Redesigning a nanobody against an archaeal MoaD/ThiS family protein

A glutamate on a beta strand stood out in the target site, offering both its backbone and its charged side chain to a binder. Hydrophobic residues flanked it, and a neighbouring helix added further nonpolar surface and lysines. The target was a MoaD/ThiS family protein from Candidatus Bathyarchaeota archaeon, and the binder was a nanobody. All structures and binding effects described here were computed, and none was measured.

Target sequence: MRIKVFIQRIGETRLIELEENSNIEKLLKILGISPSEVVPVKNGIIVTEKEVLRDGDEIRLLSVVSGG

Starting nanobody: DVQLVESGGGLVQAGGSLRVSCAASGRTDSISTMGWFRQAPGKEREFVAAIILINGYTYYADSVKGRFTISRDSAKNTVYLQMNSLKPEDTAVYYCAATDIISERGPYYPELYSYWGQGTQVTVSS

Predicted structure:
């Protein structure tokens, strides 16, 4: 499956190709993003890294700005 | 659109080194992966090396691992392929390629790439 992922830190959307039933954790590994750096949002809802992705899901990775 | 311009190819003796570069211009903000492929006469185009621009992860064909190094200069939208310990079997046209896609299967397949350079000839004499 292919999903579009908005990455707030860079202000850009990336196209990611994944196996079916992949989750947010796998997505973050592919991107090299630590789970502590982002808040994942799937279809407008904050989710955990265990959340399974479906084709057509709208993903936003919002930056955690409180880590100095 | 996106344009890729290679430079640095040439003739080198076996055991020698060569560095090729690829400059990207145009709408480069969506480019997620840049890589190098090569094609020897009568052979299919084969993967050499690639780098994922957001995280810096690098990938190499087994035949070049330990001898070739891909790197990038983010300030110049340029990737480099440093080729050391060159062998006659490394003789090929080397193509720079780019894609908007990051794939979990890795950046190994030519079909993943939407943008291609003109190629630069690398010839390794024995």
């Amino acid at each position: 499956m292919r999903i579009k992922v908005f990455i707030q830190r860079i202000g850009e959307t990336r196209l990611i190709e994944l196996e079916e039933n992949s989750n947010i954790e796998k997505l973050l590994k592919i991107l090299g993003i630590s789970p502590s750096e982002v808040v994942p949002v799937k279809n407008g809802i904050i989710v955990t890294e265990k959340e399974v992705l479906r084709d057509g899901d709208e993903i936003r990775l919002l930056s955690v700005v409180s880590g100095g | 659109d996106v344009q890729l311009v290679e430079s640095g190819g040439g003739l080198v003796q076996a055991g020698g080194s060569l560095r090729v570069s690829c400059a990207a211009s145009g709408r480069t903000d969506s480019i997620s992966t840049m890589g190098w492929f090569r094609q020897a006469p009568g052979k299919e185009r084969e993967f050499v090396a690639a780098i994922i621009l957001i995280n810096g992860y690098t990938y190499y064909a087994d035949s070049v691992k330990g001898r070739f190094t891909i790197s990038r200069d983010s300030a110049k939208n340029t990737v480099y392929l440093q080729m050391n310990s060159l062998k006659p079997e490394d003789t090929a046209v080397y193509y720079c390629a780019a894609t908007d896609i990051i794939s979990e299967r890795g950046p190994y397949y030519p079909e993943l790439y939407s943008y291609w350079g003109q190629g630069t000839q690398v010839t390794v004499s024995s």

Residues are numbered sequentially along each chain, without an antibody numbering scheme, and every change was made in the binder. At the start, the binder's CDR3 loop lay along the strand carrying that glutamate, target E17, while CDR2 met target I30 and L31 on the helix and CDR1 reached target R14.

The first mutant changed I to Y at position 54, I to L at position 102 and R to N at position 105. In CDR2, I54 had grazed target I7, I10 and L31. In CDR3, I102 had made backbone hydrogen bonds with target L15 and E17 and rested against I16, and R105 had formed a salt bridge with target E17. Predicted binding was greatly reduced. No reliable complex emerged, so the damage could not be traced to any one change.

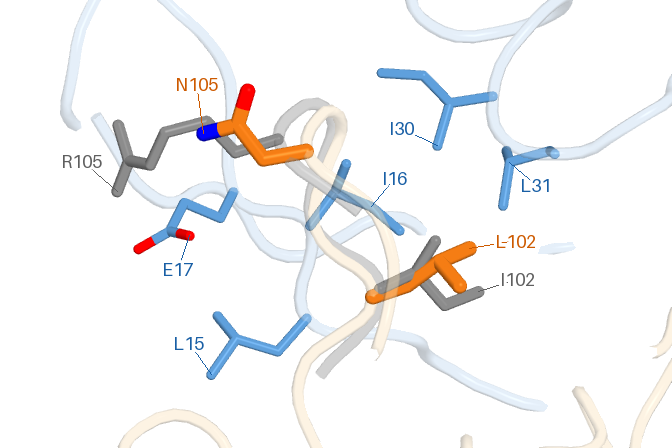
The changes I to L at position 102 and R to N at position 105, with old side chains in gray, new ones in orange and target residues, including I16 and E17, in blue. In every panel, a dashed line is a polar contact in that particular model; the text counts only contacts that most of the models share.

The second mutant, also built on the starting design, changed I to L at position 54, E to D at position 104 and R to K at position 105. E104 had formed a salt bridge with target K26, bonded to the backbone of E17 and E19, and touched L18, I30 and the similarly charged E19. Predicted binding improved, and this became the best design so far. L54 settled against target I7 and L31, and binder Y57 met target G32. D104 kept the salt bridge, while K105 found no lasting partner and CDR1 lost its hydrogen bonds to target R14. Better hydrophobic packing may have outweighed those losses, although no change was isolated.

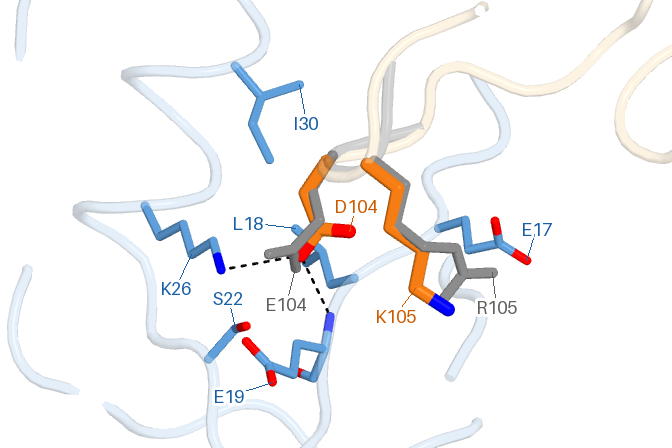
The changes E to D at position 104 and R to K at position 105, with target E17, E19 and K26.

On that background came Y to N at position 57, I to L at position 102 and D to L at position 104. Y57 had leaned on target G32, I102 had paired with the target strand, and D104 had bridged to target K26. Predicted binding fell sharply, and the nanobody could not be placed with confidence. Losing the salt bridge was one plausible cause. L102, shared with the first mutant, was another.

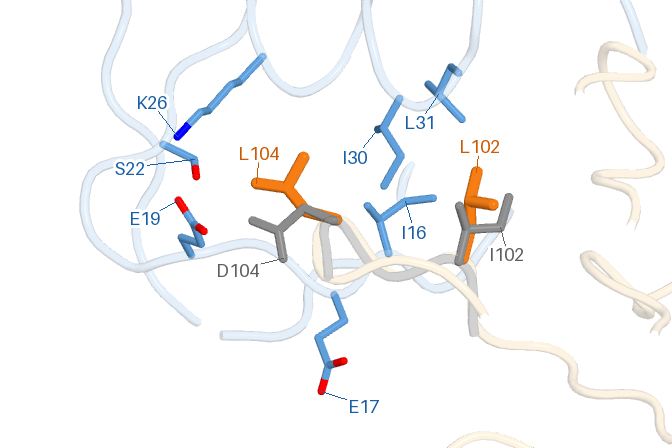
The changes D to L at position 104 and I to L at position 102, with target I16, K26 and I30.

The next mutant changed only Y to F at position 57, removing the hydroxyl from the CDR2 ring that lay against target G32. Predicted binding was essentially unchanged, and tyrosine stayed. F57 made the same contact, which suggested that the hydroxyl added little. Because glycine has no side chain, a ring can lie close to its backbone.

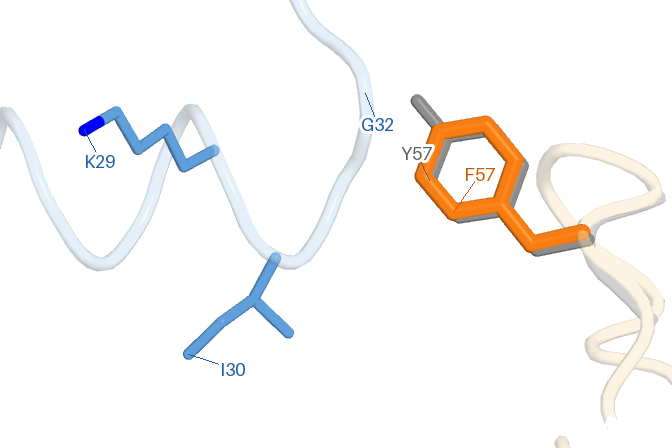
The change Y to F at position 57, with target K29, I30 and G32.

Y to F at position 57 was then paired with I to V at position 101, where the CDR3 isoleucine had touched target L15. The pair left predicted binding about level and was not kept. F57 stayed on target G32, and the smaller V101 touched target R2 and E17 as well as L15. Wider contact evidently did not guarantee a gain.

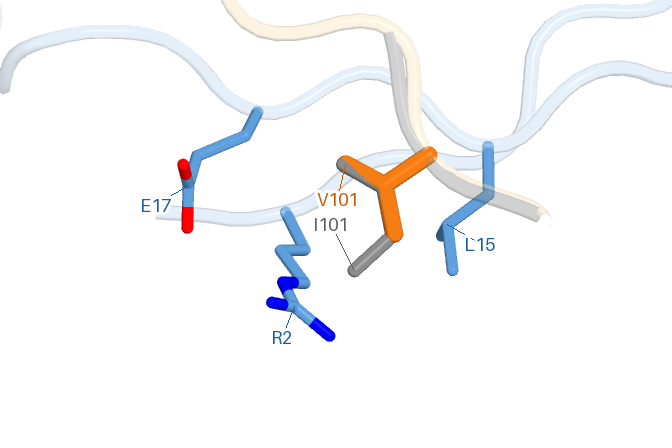
The change I to V at position 101, with target R2, L15 and E17.

Another mutant tested I to V at position 101 alone, shortening the side chain beside target L15. Again predicted binding held steady, and the best design so far kept isoleucine. V101 touched target R2 and L15, so either branched hydrophobic residue seemed to fit.

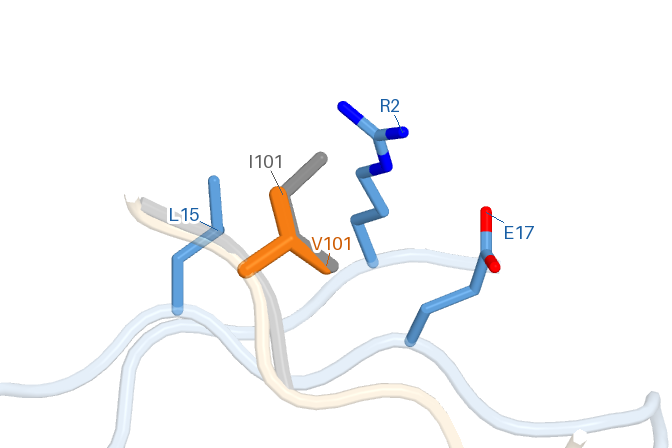
The single change I to V at position 101, beside target R2, L15 and E17.

In CDR1, D to S at position 29 replaced an acid that only brushed target E12 and R14. This made no real difference to predicted binding and was not carried forward. S29 remained in faint contact with target R14. The position was probably too peripheral for removing a negative charge near target E12 to matter.

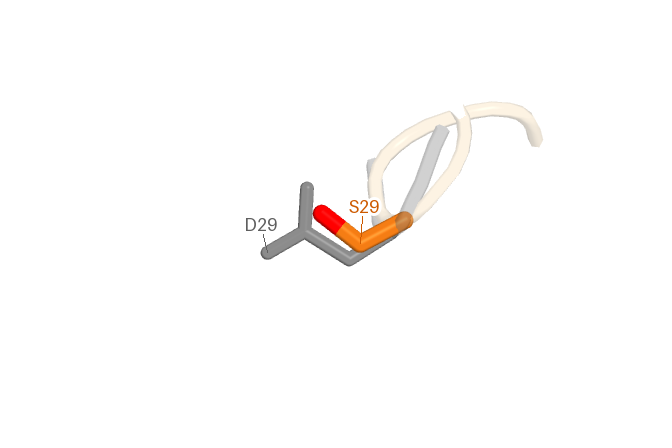
The change D to S at position 29, with no target residue near enough to be drawn.

The next mutant combined I to V at position 101 with L to F at position 112. I101 had rested on target L15, and L112, later in CDR3, had just reached target E17. Predicted binding was improved, and both changes entered the best design so far. V101 touched target R2, L15 and E17, while F112 skimmed R2 and E17. Elsewhere, binder I102 gained contact with target R14 and binder K105 formed a salt bridge with target E19, while binder D104 lost its backbone bonds and its contact with target L18. Since valine alone had been neutral, phenylalanine probably made the difference, by itself or with valine, perhaps by reseating the loop.

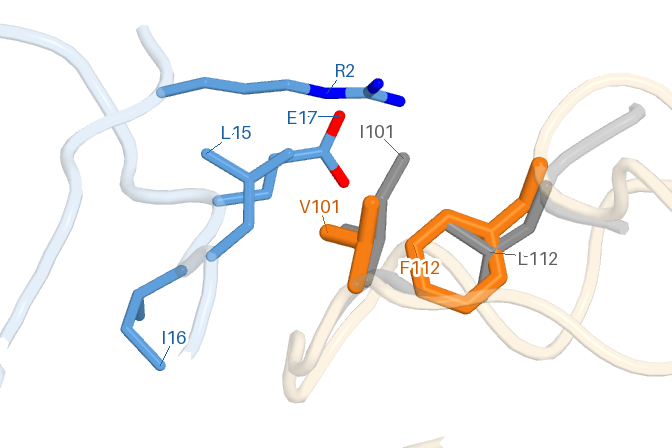
The changes I to V at position 101 and L to F at position 112, with target R2, L15 and E17.

Two starting residues then returned, through L to I at position 54 and V to I at position 101. L54 had been touching target L31, and V101 target R2, L15 and E17. A large reduction in predicted binding followed. I54 met target I7 and I10 instead of L31, and I101 kept only target L15. Binder D104 regained its backbone pairing, but binder K105 lost its salt bridge. The earlier tolerance at position 101 cast suspicion on position 54, although valine might have mattered more once F112 was present.

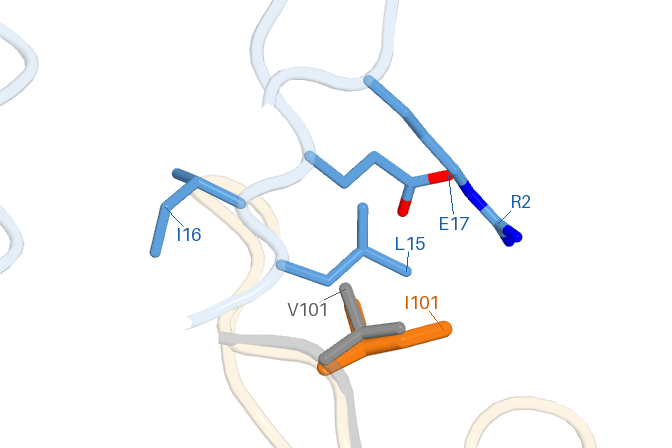
The change V to I at position 101, with target R2, L15, I16 and E17.

Another mutant changed S to E at position 32, V to W at position 101 and D to Y at position 104. S32 had grazed target R14, V101 had sat against target R2, L15 and E17, and D104 had bridged to target K26 and touched I30. Predicted binding dropped steeply, with no dependable model of the complex. The bulky rings may have crowded CDR3 off the strand, and tyrosine could not supply the lost charge.

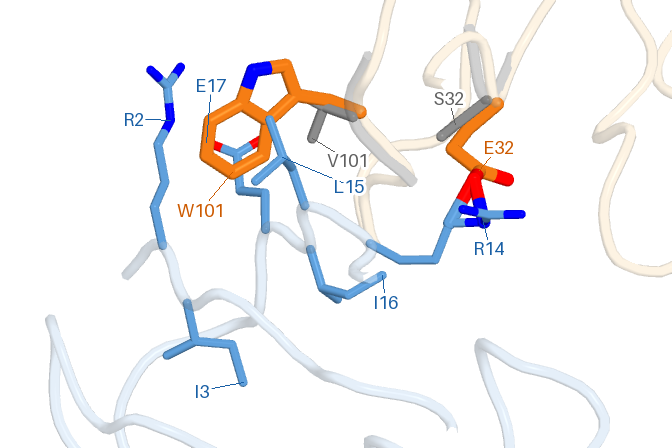
The changes V to W at position 101 and S to E at position 32, with target R2, R14, L15 and E17.

Next, Y to W at position 57 enlarged the ring on target G32, and D to N at position 104 neutralized the partner of target K26. Together they greatly reduced predicted binding. W57 still lay on target G32, but N104 had no salt bridge and hardly reached target I30. Binder N55 also lost its hold on target I30 and L31. The missing charge was a likely cause, though the larger ring might have displaced CDR2.

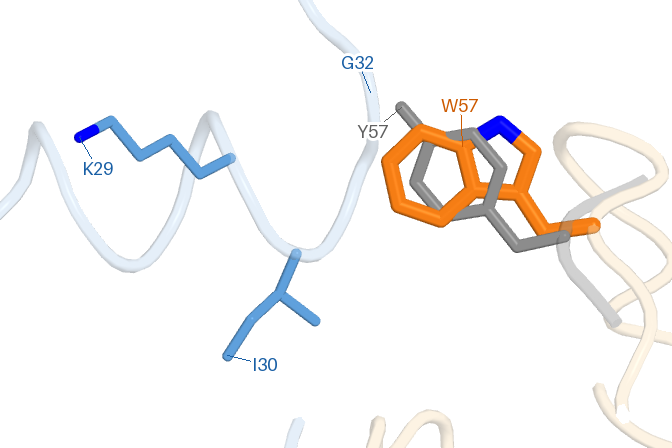
The change Y to W at position 57, with target K29, I30 and G32.

The following mutant changed Y to E at position 57 and I to R at position 102. Y57 had covered target G32, and I102 had nestled against target R14, I16 and L31 while its backbone paired with the strand. Predicted binding was much reduced, and no convincing bound arrangement was found. Arginine would be expected to fit poorly among hydrophobic residues and beside target R14, but its effect could not be separated from the loss of the ring.

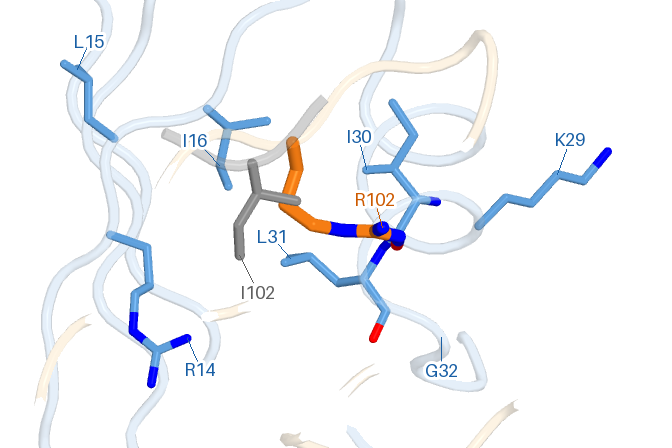
The change I to R at position 102, with target R14, I16 and L31.

Three CDR3 changes came together: D to E at position 104, Y to K at position 109 and F to E at position 112. D104 had engaged target K26 and I30, Y109 had no stable contact, and F112 had brushed target R2 and E17. The result was a steep loss of predicted binding. E104 kept the salt bridge and recovered backbone bonds but lay near target E19. K109 had no partner, and E112 sat close to target E17. Binder Y57, V101 and I102 each lost some packing. Repulsion between acids was a reasonable explanation, though no single change could be blamed.

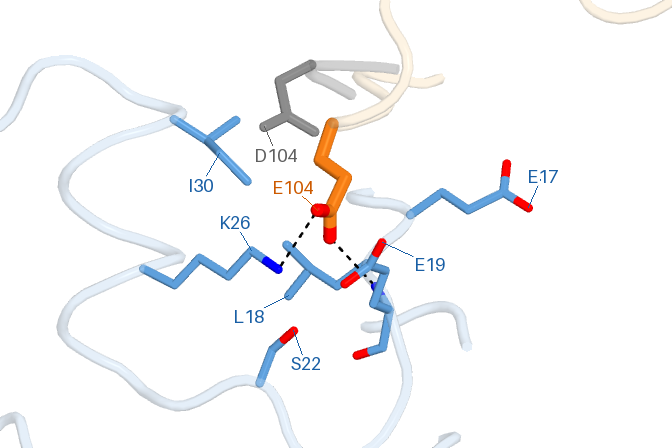
The change D to E at position 104, with target E17, E19, K26 and I30.

A single change, Y to R at position 57, exchanged the ring on target G32 for a flexible, positive side chain. Predicted binding was reduced. R57 made no persistent contact with the target. Alongside the neutral result with phenylalanine, this suggested that the ring's packing was useful.

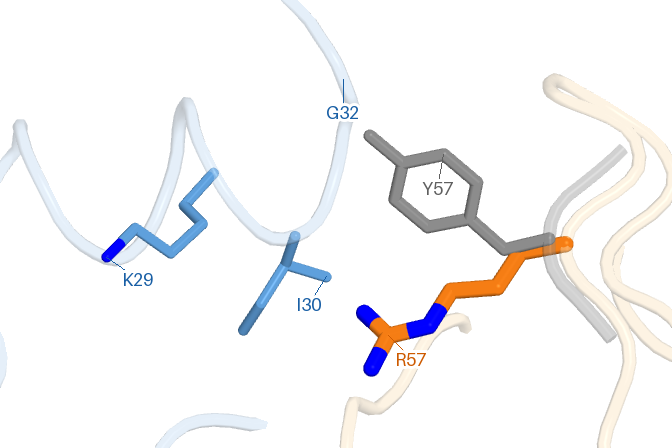
The change Y to R at position 57, with target K29, I30 and G32.

In CDR3, G to S at position 106 added a small side chain where glycine had only skimmed target E17. This improved predicted binding, and serine joined the best design so far. S106 formed a hydrogen bond to target E17, while binder V101 lost its contact there. A hydroxyl is a good donor to a carboxylate, so the new bond probably explained the gain. Replacing glycine may also have steadied the loop.

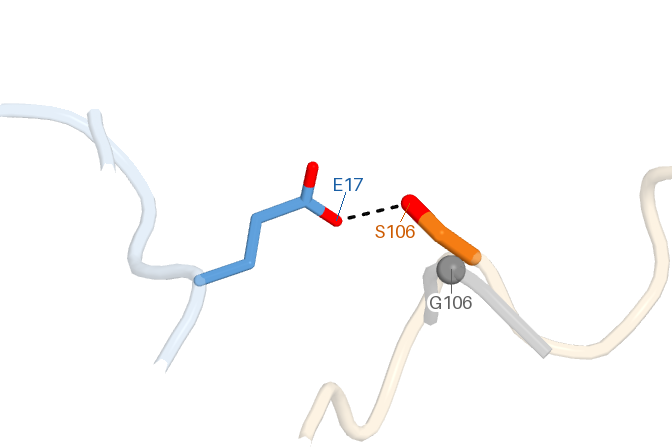
The change G to S at position 106, with target E17.

Then F to Y at position 112 put a hydroxyl on the ring that lightly touched target R2 and E17. Predicted binding declined, so phenylalanine stayed. Y112 had no consistent target contact. The more polar ring may have sat differently, but such faint contacts did not fully explain the result.

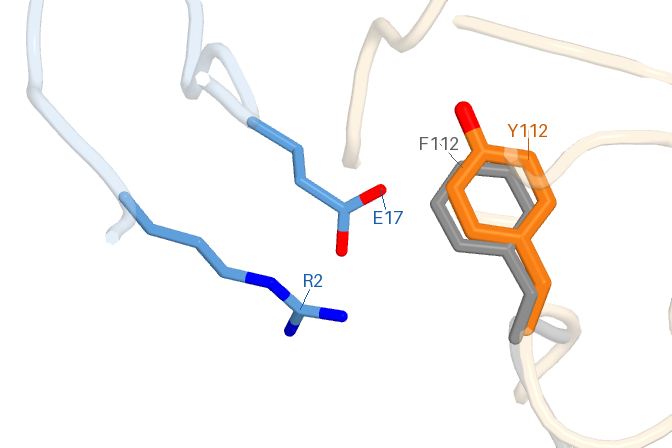
The change F to Y at position 112, with target R2 and E17.

Another mutant changed P to A at position 110, a CDR3 residue with no regular target partner. Predicted binding was about the same, and proline was retained. A110 had no partner either, and the rigidity of proline appeared dispensable here.

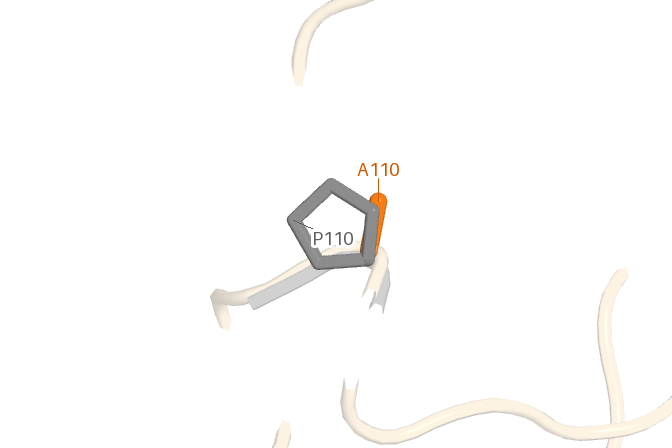
The change P to A at position 110, with no target residue close enough to show.

The best design overall was therefore the mutant that introduced S106. It differed from the start by L54, V101, D104, K105, S106 and F112. Its predicted binding was greatly improved over the starting nanobody, and its interface was modelled with confidence.

Final nanobody: DVQLVESGGGLVQAGGSLRVSCAASGRTDSISTMGWFRQAPGKEREFVAAIILLNGYTYYADSVKGRFTISRDSAKNTVYLQMNSLKPEDTAVYYCAATDVISDKSPYYPEFYSYWGQGTQVTVSS

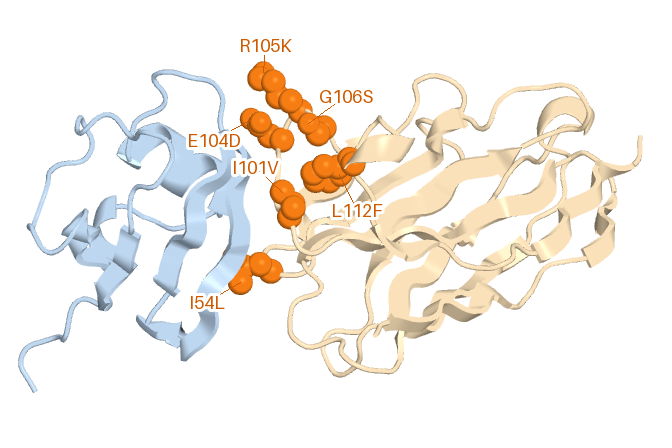
The whole final complex, with the target in pale blue, the binder in pale orange and side chains that differ from the start as orange spheres.

The predictions favored a binder whose CDR3 paired with the target strand. I102 supplied backbone bonds to target L15 and E17 and a hydrophobic side chain against R14 and I16, with compact V101 beside it. The small hydroxyls of binder S103 and S106 suited target E17. Opposite charges met where binder D104 faced target K26 and binder K105 faced target E19. In CDR2, the favored arrangement put L54 against target I10 and L31, N55 on the backbone of target I30 and L31, and tyrosine or phenylalanine at position 57 over target G32. At binder position 112, phenylalanine was preferred to tyrosine.

The predictions also argued against arginine at position 57. With less certainty, because these changes came in combinations, they disfavored replacing I102, removing the acid at 104, returning to isoleucine at 54, placing a bulky ring at 101 and putting an acid at 112 beside target E17.